# An antibody Fv against an NAD(P)H-binding protein from Enterococcus cecorum

The binder covers a surface of the Enterococcus cecorum NAD(P)H-binding protein made up of a helix, the strands beside it and several loops. Charged side chains lie among nonpolar ones across this patch.

Target sequence: MKYRNILILGAAGQIARKLTTKLLLDSDLDIILYCRNVGQRLGLHHSRVTLVDGLFSEAAKLSELVSIVDLVYINTMENPKDIRVIAEVLEKYPKVKLIGASMAGLHDEVLVN

Starting Fv: VH: EVQLVESGGGLVQPGGSLRLSCAASGFTDDDNNIHWVRQAPGKGLEWVGLILALSGITIYDPKFQDRATISADNSKNTAYLQMNSLRAEDTAVYYCARLERYSSSYWGQGTLVTVSS VL: DIQMTQSPSSLSASVGDRVTITCRASRDINNVLNWYQQKPGKAPKVLIYYTDKLDEGVPSRFSGSGSGTDYTLTISSLQPEDFATYYCLQTFSKRLTFGQGTKVEIK

The predicted pose of the binder on its target:
């Protein structure tokens, strides 16, 4: 499998929840789910899932997480500051693939390729 | 100048515990991973686990899962390894390290733990 | 978990010899593999990261290669300071695994 570890940013969003379910069913990926109040918003318990509470403004925490994943999925990129923070983090990890809010794009990259 | 310094080694009786410290300094990036690696006398390197200090994620080799705890105090830039129920086989030099996928690595000098009556 | 099988466990060589050390992973690790050198009483030191990237200050006689499950460290012309133990490390998985080590001795 080309990818092993994925970080999902904005993990409580509707698309991200559906994506998480599909990845657990159709892949062997280890998944890190990141959002504010993640434990209260997601009741997911799975051996391949790690929940991390945080904000998109926490660049240092995001850098730690990106350092242990192959793939980053961003559920929503509406705030330009958040996009800039993520972009700056990913500049340090050029081998890590970034995929925007598209289940079709992620399906093709992870499940087909 | 990047540095990792272990401390807290010494002589421990079987059934006892160790608590090692790893003080980090000089790191300017936001990647705050600290790994613990040990080496028994005359043996190879053995990965114990890691902490991501800001996110609080800990990951352990299953061999140590039930008796090892890795923690961090971010105000001191220090990570800790606690191991309980020690046996003679736990005699080793314990290293902390910054281990990376796509860049250099950094190691402390190691601290010796001897488990003996 | 990913198992790393390193070979040989030891070897004897003369100054000037070409030395080859191999690591085999139990599954594809996508080139996410480092090589370390360790001298007696010292901490390990990284030589090569990400299969073939030479760390700063490491002599050019060291090189790495490989892909998939099979990886190689080569010392093109062994020098007296190269007598040490060498380890591979896979960092592809969240749980890291070292090879068993290869002791390089002078003969």
């Amino acid at each position: 499998m080309k990818y092993r570890n994925i970080l999902i940013l904005g993990a409580a969003g509707q698309i991200a929840r559906k994506l998480t379910t599909k990845l657990l069913l159709d892949s062997d990926l280890d998944i890190i789910l990141y959002c504010r109040n993640v434990g209260q918003r997601l009741g997911l318990h799975h051996s391949r899932v790690t929940l991390v509470d945080g904000l998109f403004s926490e660049a240092a925490k995001l850098s730690e997480l990106v350092s242990i994943v192959d793939l980053v999925y961003i559920n929503t990129m509406e705030n330009p500051k958040d996009i800039r923070v993520i972009a700056e983090v990913l500049e340090k990890y050029p081998k890590v693939k970034l995929i925007g809010a598209s289940m079709a794009g992620l399906h093709d990259e992870v499940l087909v390729n | 100048e990047v540095q990792l310094v272990e401390s807290g080694g010494g002589l421990v009786q079987p059934g006892g515990s160790l608590r090692l410290s790893c003080a980090a300094s000089g790191f300017t990036d936001d990647d705050n991973n600290i790994h613990w690696v040990r080496q028994a006398p005359g043996k190879g390197l053995e990965w114990v686990g890691l902490i991501l200090a800001l996110s609080g994620i800990t990951i352990y080799d299953p061999k140590f899962q039930d008796r090892a705890t890795i923690s961090a105090d971010n105000s001191k830039n220090t990570a800790y390894l606690q191991m309980n129920s020690l046996r003679a086989e736990d005699t080793a030099v314990y290293y902390c390290a910054r281990l990376e996928r796509y860049s250099s690595s950094y190691w402390g000098q190691g601290t010796l733990v001897t488990v003996s009556s | 978990d990913i198992q790393m099988t390193q070979s040989p466990s030891s070897l004897s060589a003369s100054v000037g010899d070409r030395v080859t050390i191999t690591c085999r992973a139990s599954r594809d690790i996508n080139n996410v593999l480092n090589w370390y050198q360790q001298k007696p009483g010292k901490a390990p030191k990284v030589l090569i990261y990400y299969t073939d990237k030479l760390d700063e200050g490491v002599p050019s006689r060291f090189s790495g290669s490989g892909s998939g499950t099979d990886y190689t460290l080569t010392i093109s012309s062994l020098q007296p300071e190269d007598f040490a133990t060498y380890y591979c490390l896979q960092t592809f998985s969240k749980r890291l695994t070292f090879g068993q080590g290869t002791k390089v001795e002078i003969k």

Binder residues carry the prefix H: for the heavy chain or L: for the light chain, and target residues carry none. Numbering is sequential along each chain and follows no antibody scheme. All structures and effects on binding come from computation, not experiment.

At the start, CDR-H2 rests against the helix and hydrogen bonds to E64, while H:R101 in CDR-H3 forms a salt bridge with D70. The light chain meets R4, D30 and K95. Each design is compared with the reference, the best design so far, which is initially the starting Fv.

## 1. Position H:30

From what the model says, D to G at position H:30 likely has little effect on binding. The aspartate, in CDR-H1, lies against A60 and forms a salt bridge with K92, whereas glycine only grazes the helix. The bridge therefore seems to contribute little. The reference is unchanged.

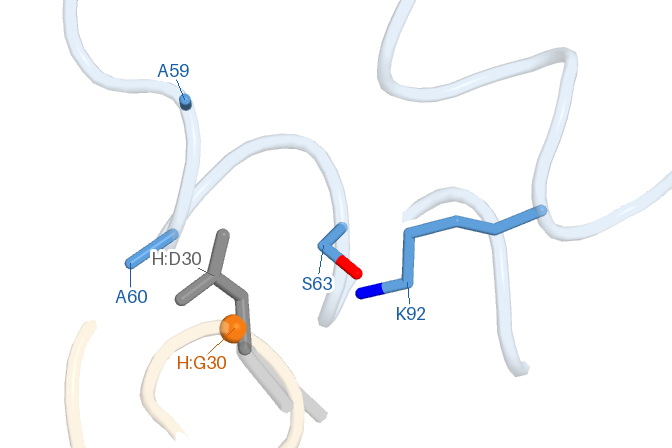
D to G at position H:30 near A60 and K92, with the old side chain gray, the new one orange and target residues blue. In every panel, a dashed line is a polar contact in that particular model; the text follows the consensus of the predictions, so the two can differ.

## 2. Position H:30

In this binder, D to N at position H:30 is not predicted to alter binding appreciably. Asparagine has a similar shape and keeps the A60 contact, but it lacks the charge to pair with K92. The charge again appears dispensable, and the change is not kept.

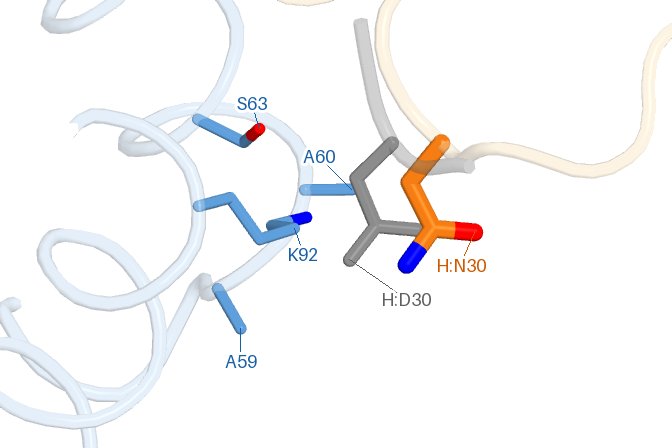
D to N at position H:30, beside A60 and K92.

## 3. Positions H:30, H:52, H:102 and L:93

After D to Q at position H:30, L to W at H:52, Y to F at H:102 and S to V at L:93, the modelled interface is plausibly far less stable. In the reference, H:D30 meets A60 and K92, H:L52 lies against E64 and I68, H:Y102 meets K95, and L:S93 skims R4. The variant cannot be placed reliably, so its contacts are unknown. Tryptophan may crowd the helix, but no single change can be blamed, and all are discarded.

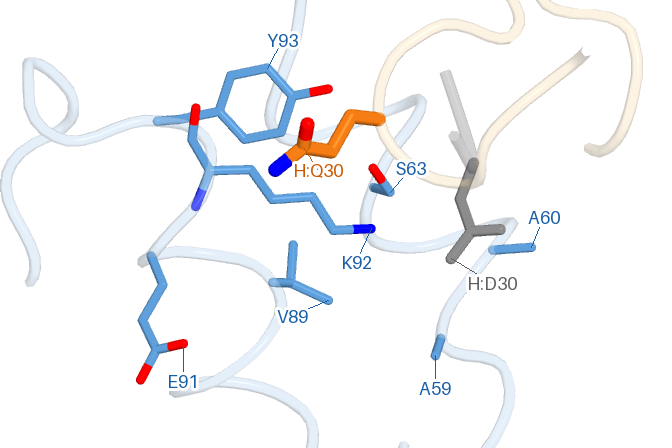
D to Q at position H:30 near A60 and K92, with the variant overlaid on the reference pose.

## 4. Position L:94

Predicted binding after K to R at position L:94 is on par with that of the reference. Both long, positive side chains reach from CDR-L3 to D30, which may make them interchangeable. Elsewhere, L:F92 gains a contact with Y3 and H:S55 loses one with K61. Lysine stays.

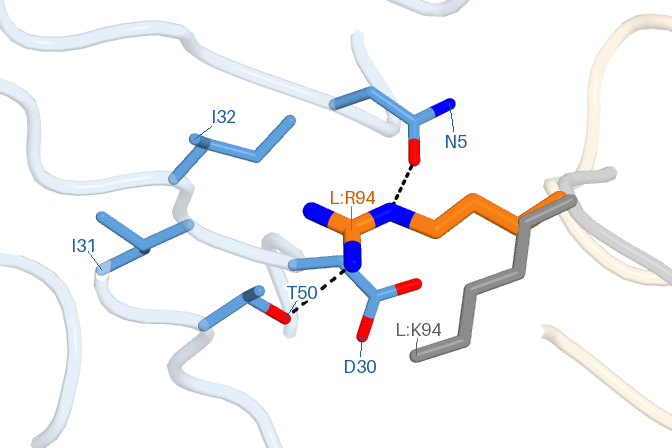
K to R at position L:94, near N5, D30 and T50.

## 5. Position H:31

Put simply, D to V at position H:31 is expected to make this binder stick to the target more tightly. The aspartate in CDR-H1 only brushes S63, S67 and Y93, while valine settles against S63 and S67 on the helix. A compact, uncharged side chain probably fits against these small residues without the cost of stripping water from a carboxylate. Although H:N32 loses its packing against E64, this design becomes the reference.

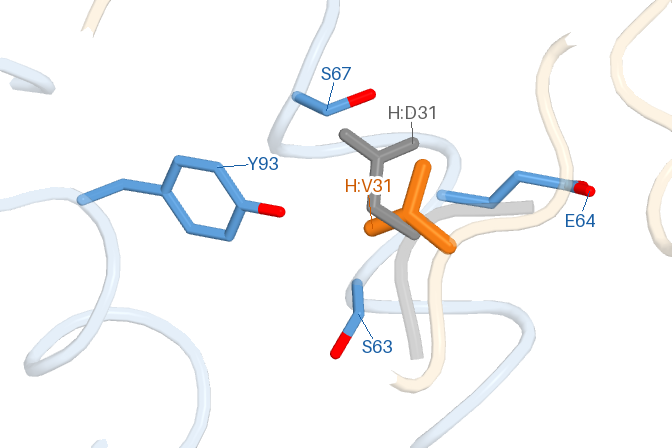
D to V at position H:31, with S63, E64, S67 and Y93.

## 6. Position L:92

According to the model, F to S at position L:92 likely enhances binding. This CDR-L3 residue gives up its packing against R4 but keeps its backbone hydrogen bond to N5. In CDR-L1, the backbone of L:D28 now bonds to R4, and L:N30 meets K2. Removing the bulky ring may let that loop approach the target's N-terminal segment. The new reference carries both L:S92 and H:V31.

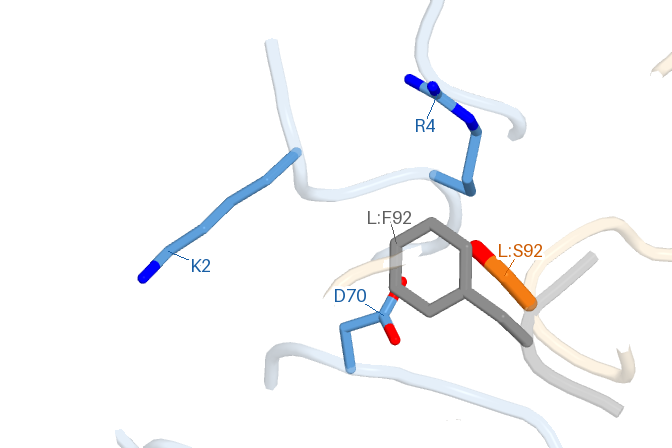
F to S at position L:92, with K2, R4 and D70.

## 7. Position L:30

In this binder, N to Y at position L:30 reduces predicted binding. Tyrosine keeps the asparagine's contact with K2, lies against M1 and hydrogen bonds to the M1 backbone. These added contacts do not explain the decline, though a chain terminus may be a poor anchor. Asparagine is retained.

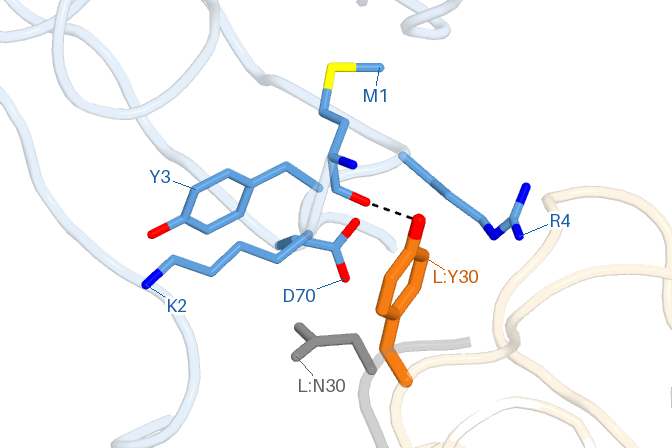
N to Y at position L:30, near M1 and K2.

## 8. Positions H:54, H:55, H:101 and L:94

After L to E at position H:54, S to F at H:55, R to S at H:101 and K to L at L:94, the computed interface is plausibly much less stable. In the reference, H:L54 and H:S55 hydrogen bond to E64, H:R101 pairs with D70, and L:K94 pairs with D30. No trustworthy pose emerges for the variant.

The changes remove the positive partners of D30 and D70, take a hydroxyl away from E64 and put a negative charge where that glutamate would sit. Any of these could contribute, and none is kept.

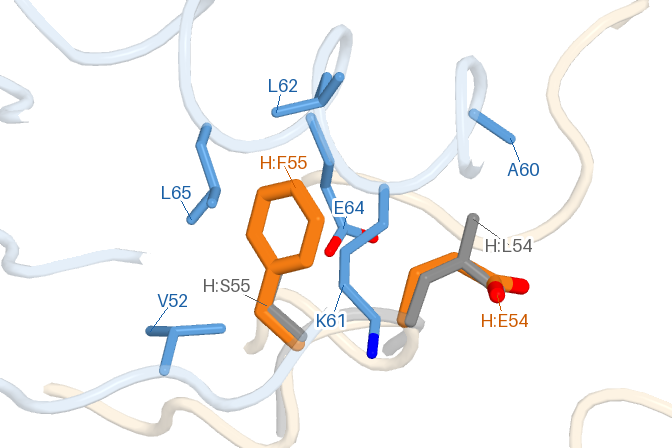
L to E at position H:54 and S to F at H:55 near K61, E64 and L65, overlaid on the reference pose.

## 9. Position H:54

Modelled binding after L to I at position H:54 is level with that of the reference. Both isomers cover A60, K61 and E64, and the backbone hydrogen bond to E64 persists. The site seems indifferent to where the side chain branches, and the reference stands.

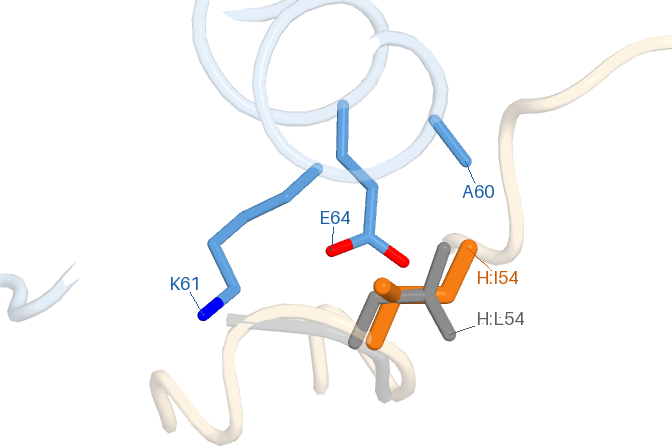
L to I at position H:54, with A60, K61 and E64.

## 10. Positions H:32, H:52, H:54 and H:57

Together, N to R at position H:32, L to G at H:52, L to N at H:54 and I to L at H:57 are predicted to make the binder hold the target more tightly. H:R32 bonds to E64 through its backbone, where asparagine hardly made contact. H:G52 gives up the leucine's packing against E64 and I68. H:N54 loses K61 but adds a side-chain hydrogen bond to E64, and H:L57 reaches L65 as well as T50 and V52.

Nearby, H:N33 now lies against E64 and bonds to its backbone, and H:S55 meets K61. The salt bridge from H:D30 to K92 and the bond from H:A53 to E64 disappear. The loops may be settling more closely around the helix, although the credit cannot be divided among the changes. All four enter the reference.

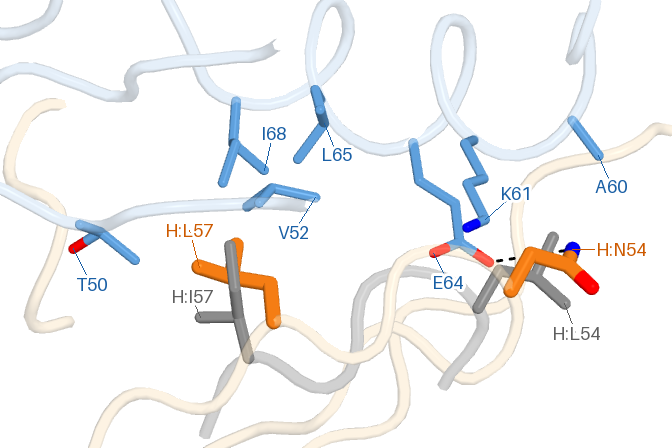
L to N at position H:54 and I to L at H:57, near T50, V52, E64 and L65.

## 11. Position L:27

From what the model says, R to K at position L:27 likely leaves binding much as it is. Lysine in this CDR-L1 position loses the arginine's salt bridge with the target's D28 and still places a positive charge against R4. That bridge appears to matter little. Arginine remains.

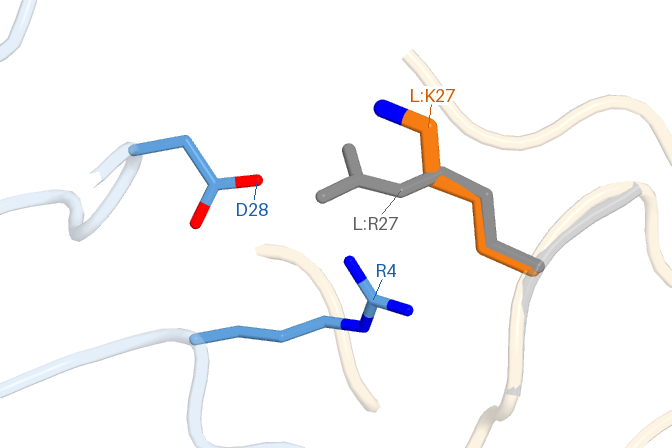
R to K at position L:27, with the target's R4 and D28.

## 12. Position H:30

In this binder, D to K at position H:30 does not noticeably alter computed binding. The aspartate, no longer paired with K92, rests on A60, and the longer lysine also reaches A59. Tolerance of a reversed charge suggests that electrostatics count for little here. The change is not adopted.

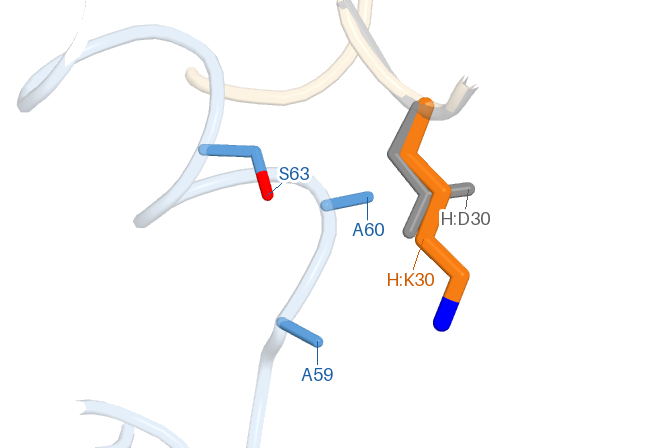
D to K at position H:30, with A59, A60 and S63.

## 13. Position H:30

The predicted interface after D to L at position H:30 is plausibly as stable as before. Leucine likewise extends the contact from A60 to A59. Its nonpolar side chain suits these alanines but perhaps buries too little surface to help. Aspartate stays.

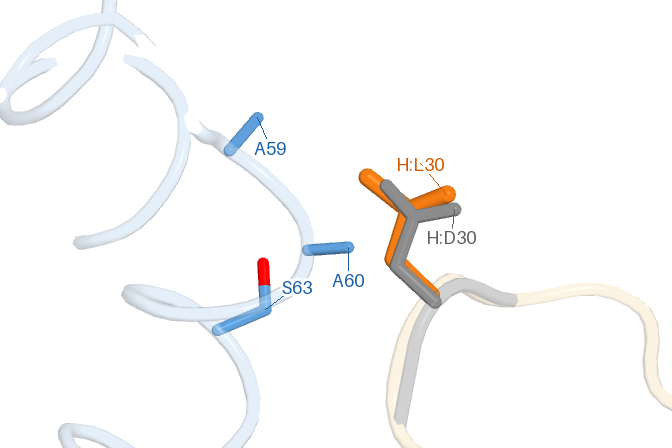
D to L at position H:30, with A59, A60 and S63.

## 14. Position H:54

Expected binding after N to F at position H:54 is comparable to that of the reference. Phenylalanine keeps the packing against A60 and E64 and the backbone bond to E64. The side-chain hydrogen bond is lost, but H:A53 regains its backbone bond to E64, possibly in compensation. Asparagine is retained.

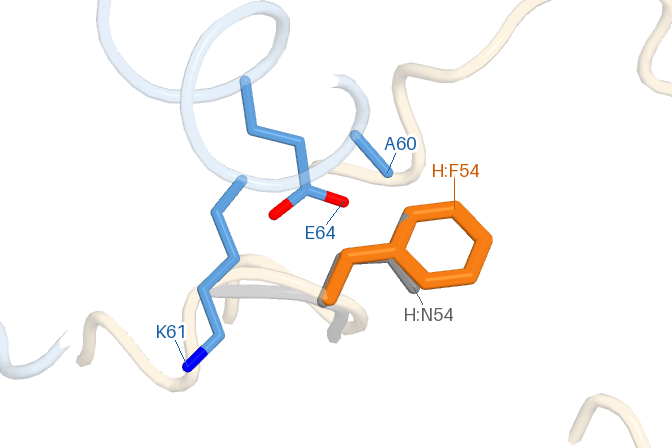
N to F at position H:54, with A60, K61 and E64.

## 15. Positions H:57, H:101, L:30 and L:94

Put simply, L to I at position H:57, R to Y at H:101, N to D at L:30 and K to H at L:94 are predicted to loosen the binder's hold. H:R101 pairs with D70 and bonds to the backbones of I68 and V69, whereas tyrosine merely skims S67, Y93 and V96. L:H94 still touches D30 and gains contacts with N5 and I68, but loses the D30 salt bridge and a bond to the S47 backbone. H:I57 adds I32, and L:D30 trades the K2 contact for a salt bridge with K95.

Elsewhere, H:A53 bonds to E64, L:Y50 bonds to K95 and L:R95 pairs with D30, while H:N33 loses its bond to E64 and H:Y102 leaves K95. Loss of the H:R101 network is a plausible cause, though it is not tested alone. The reference stands.

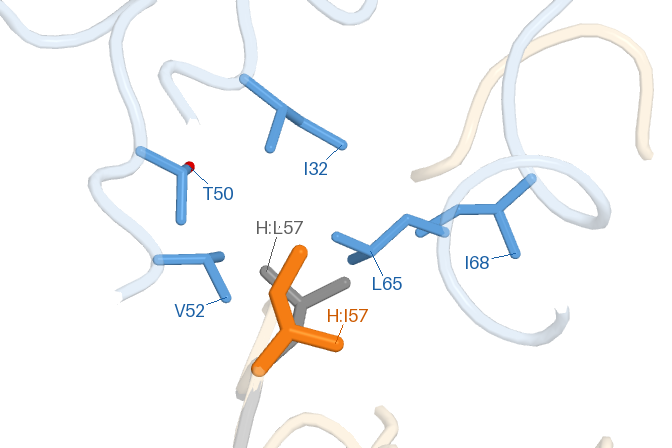
L to I at position H:57, near I32, T50, V52 and L65.

## 16. Position L:94

The model suggests that K to R at position L:94 likely has little effect on binding in the current reference too. Arginine stays against D30 but exchanges the salt bridge and the S47 backbone bond for a hydrogen bond to T50. The exchange appears roughly even, and lysine is kept.

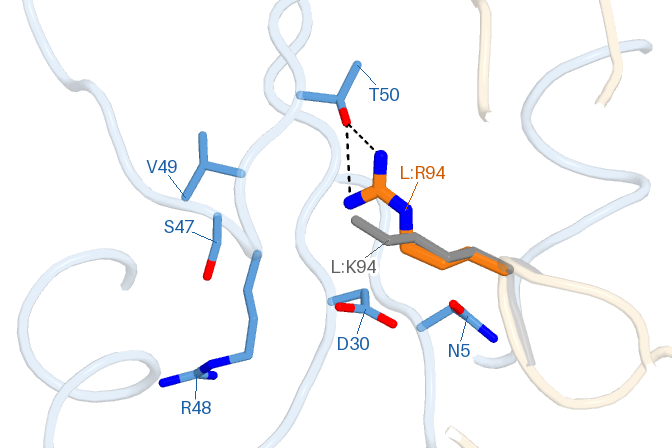
K to R at position L:94, near D30, S47 and T50.

## 17. Position H:102

In this binder, Y to W at position H:102 leaves predicted binding essentially unaltered. Both rings lie against Y93 and K95, and the larger tryptophan also reaches V96. The neighbouring H:R101 shifts a hydrogen bond from the backbone of I68 to that of S67. Either ring seems adequate, and tyrosine stays.

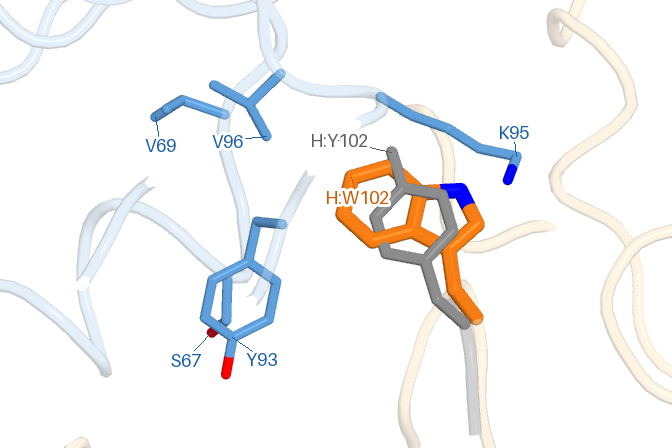
Y to W at position H:102, near Y93, K95 and V96.

## The resulting design and what the target favors

Design 10 is the best overall, with a confidently modelled interface and far better predicted binding than the starting Fv. It carries H:V31, H:R32, H:G52, H:N54, H:L57 and L:S92.

Final Fv: VH: EVQLVESGGGLVQPGGSLRLSCAASGFTDDVRNIHWVRQAPGKGLEWVGLIGANSGLTIYDPKFQDRATISADNSKNTAYLQMNSLRAEDTAVYYCARLERYSSSYWGQGTLVTVSS VL: DIQMTQSPSSLSASVGDRVTITCRASRDINNVLNWYQQKPGKAPKVLIYYTDKLDEGVPSRFSGSGSGTDYTLTISSLQPEDFATYYCLQTSSKRLTFGQGTKVEIK

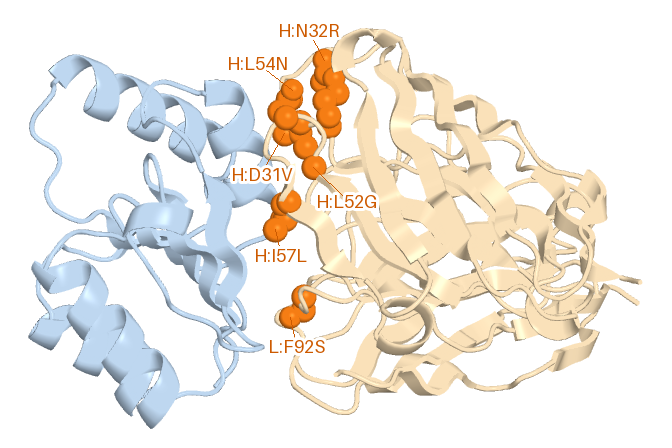
The final complex, with the target pale blue, the binder pale orange and side chains that differ from the start as orange spheres.

The predictions favor a binder that surrounds E64 with hydrogen bonds, here from H:R32, H:N33, H:N54 and H:S55. Many involve the binder's backbone, which may explain why H:54 accepts both polar and nonpolar uncharged residues. On either side, they favor aliphatic packing: valine at H:31 against S63 and S67, and leucine at H:57 against T50, V52 and L65. That leucine, like H:R32, H:G52 and H:N54, is supported only as part of a group. In the light chain, a small serine is preferred to phenylalanine at L:92.

The favored designs also keep arginine at H:101 for D70, lysine or arginine at L:94 beside D30, and an aromatic ring at H:102 against K95. H:30 accepts varied side chains with no predicted gain. The predictions argue against tyrosine at L:30 and, less certainly because the changes come in groups, against bulky rings at H:52 or H:55, a negative charge next to E64, and removal of the positive partners of D30 and D70.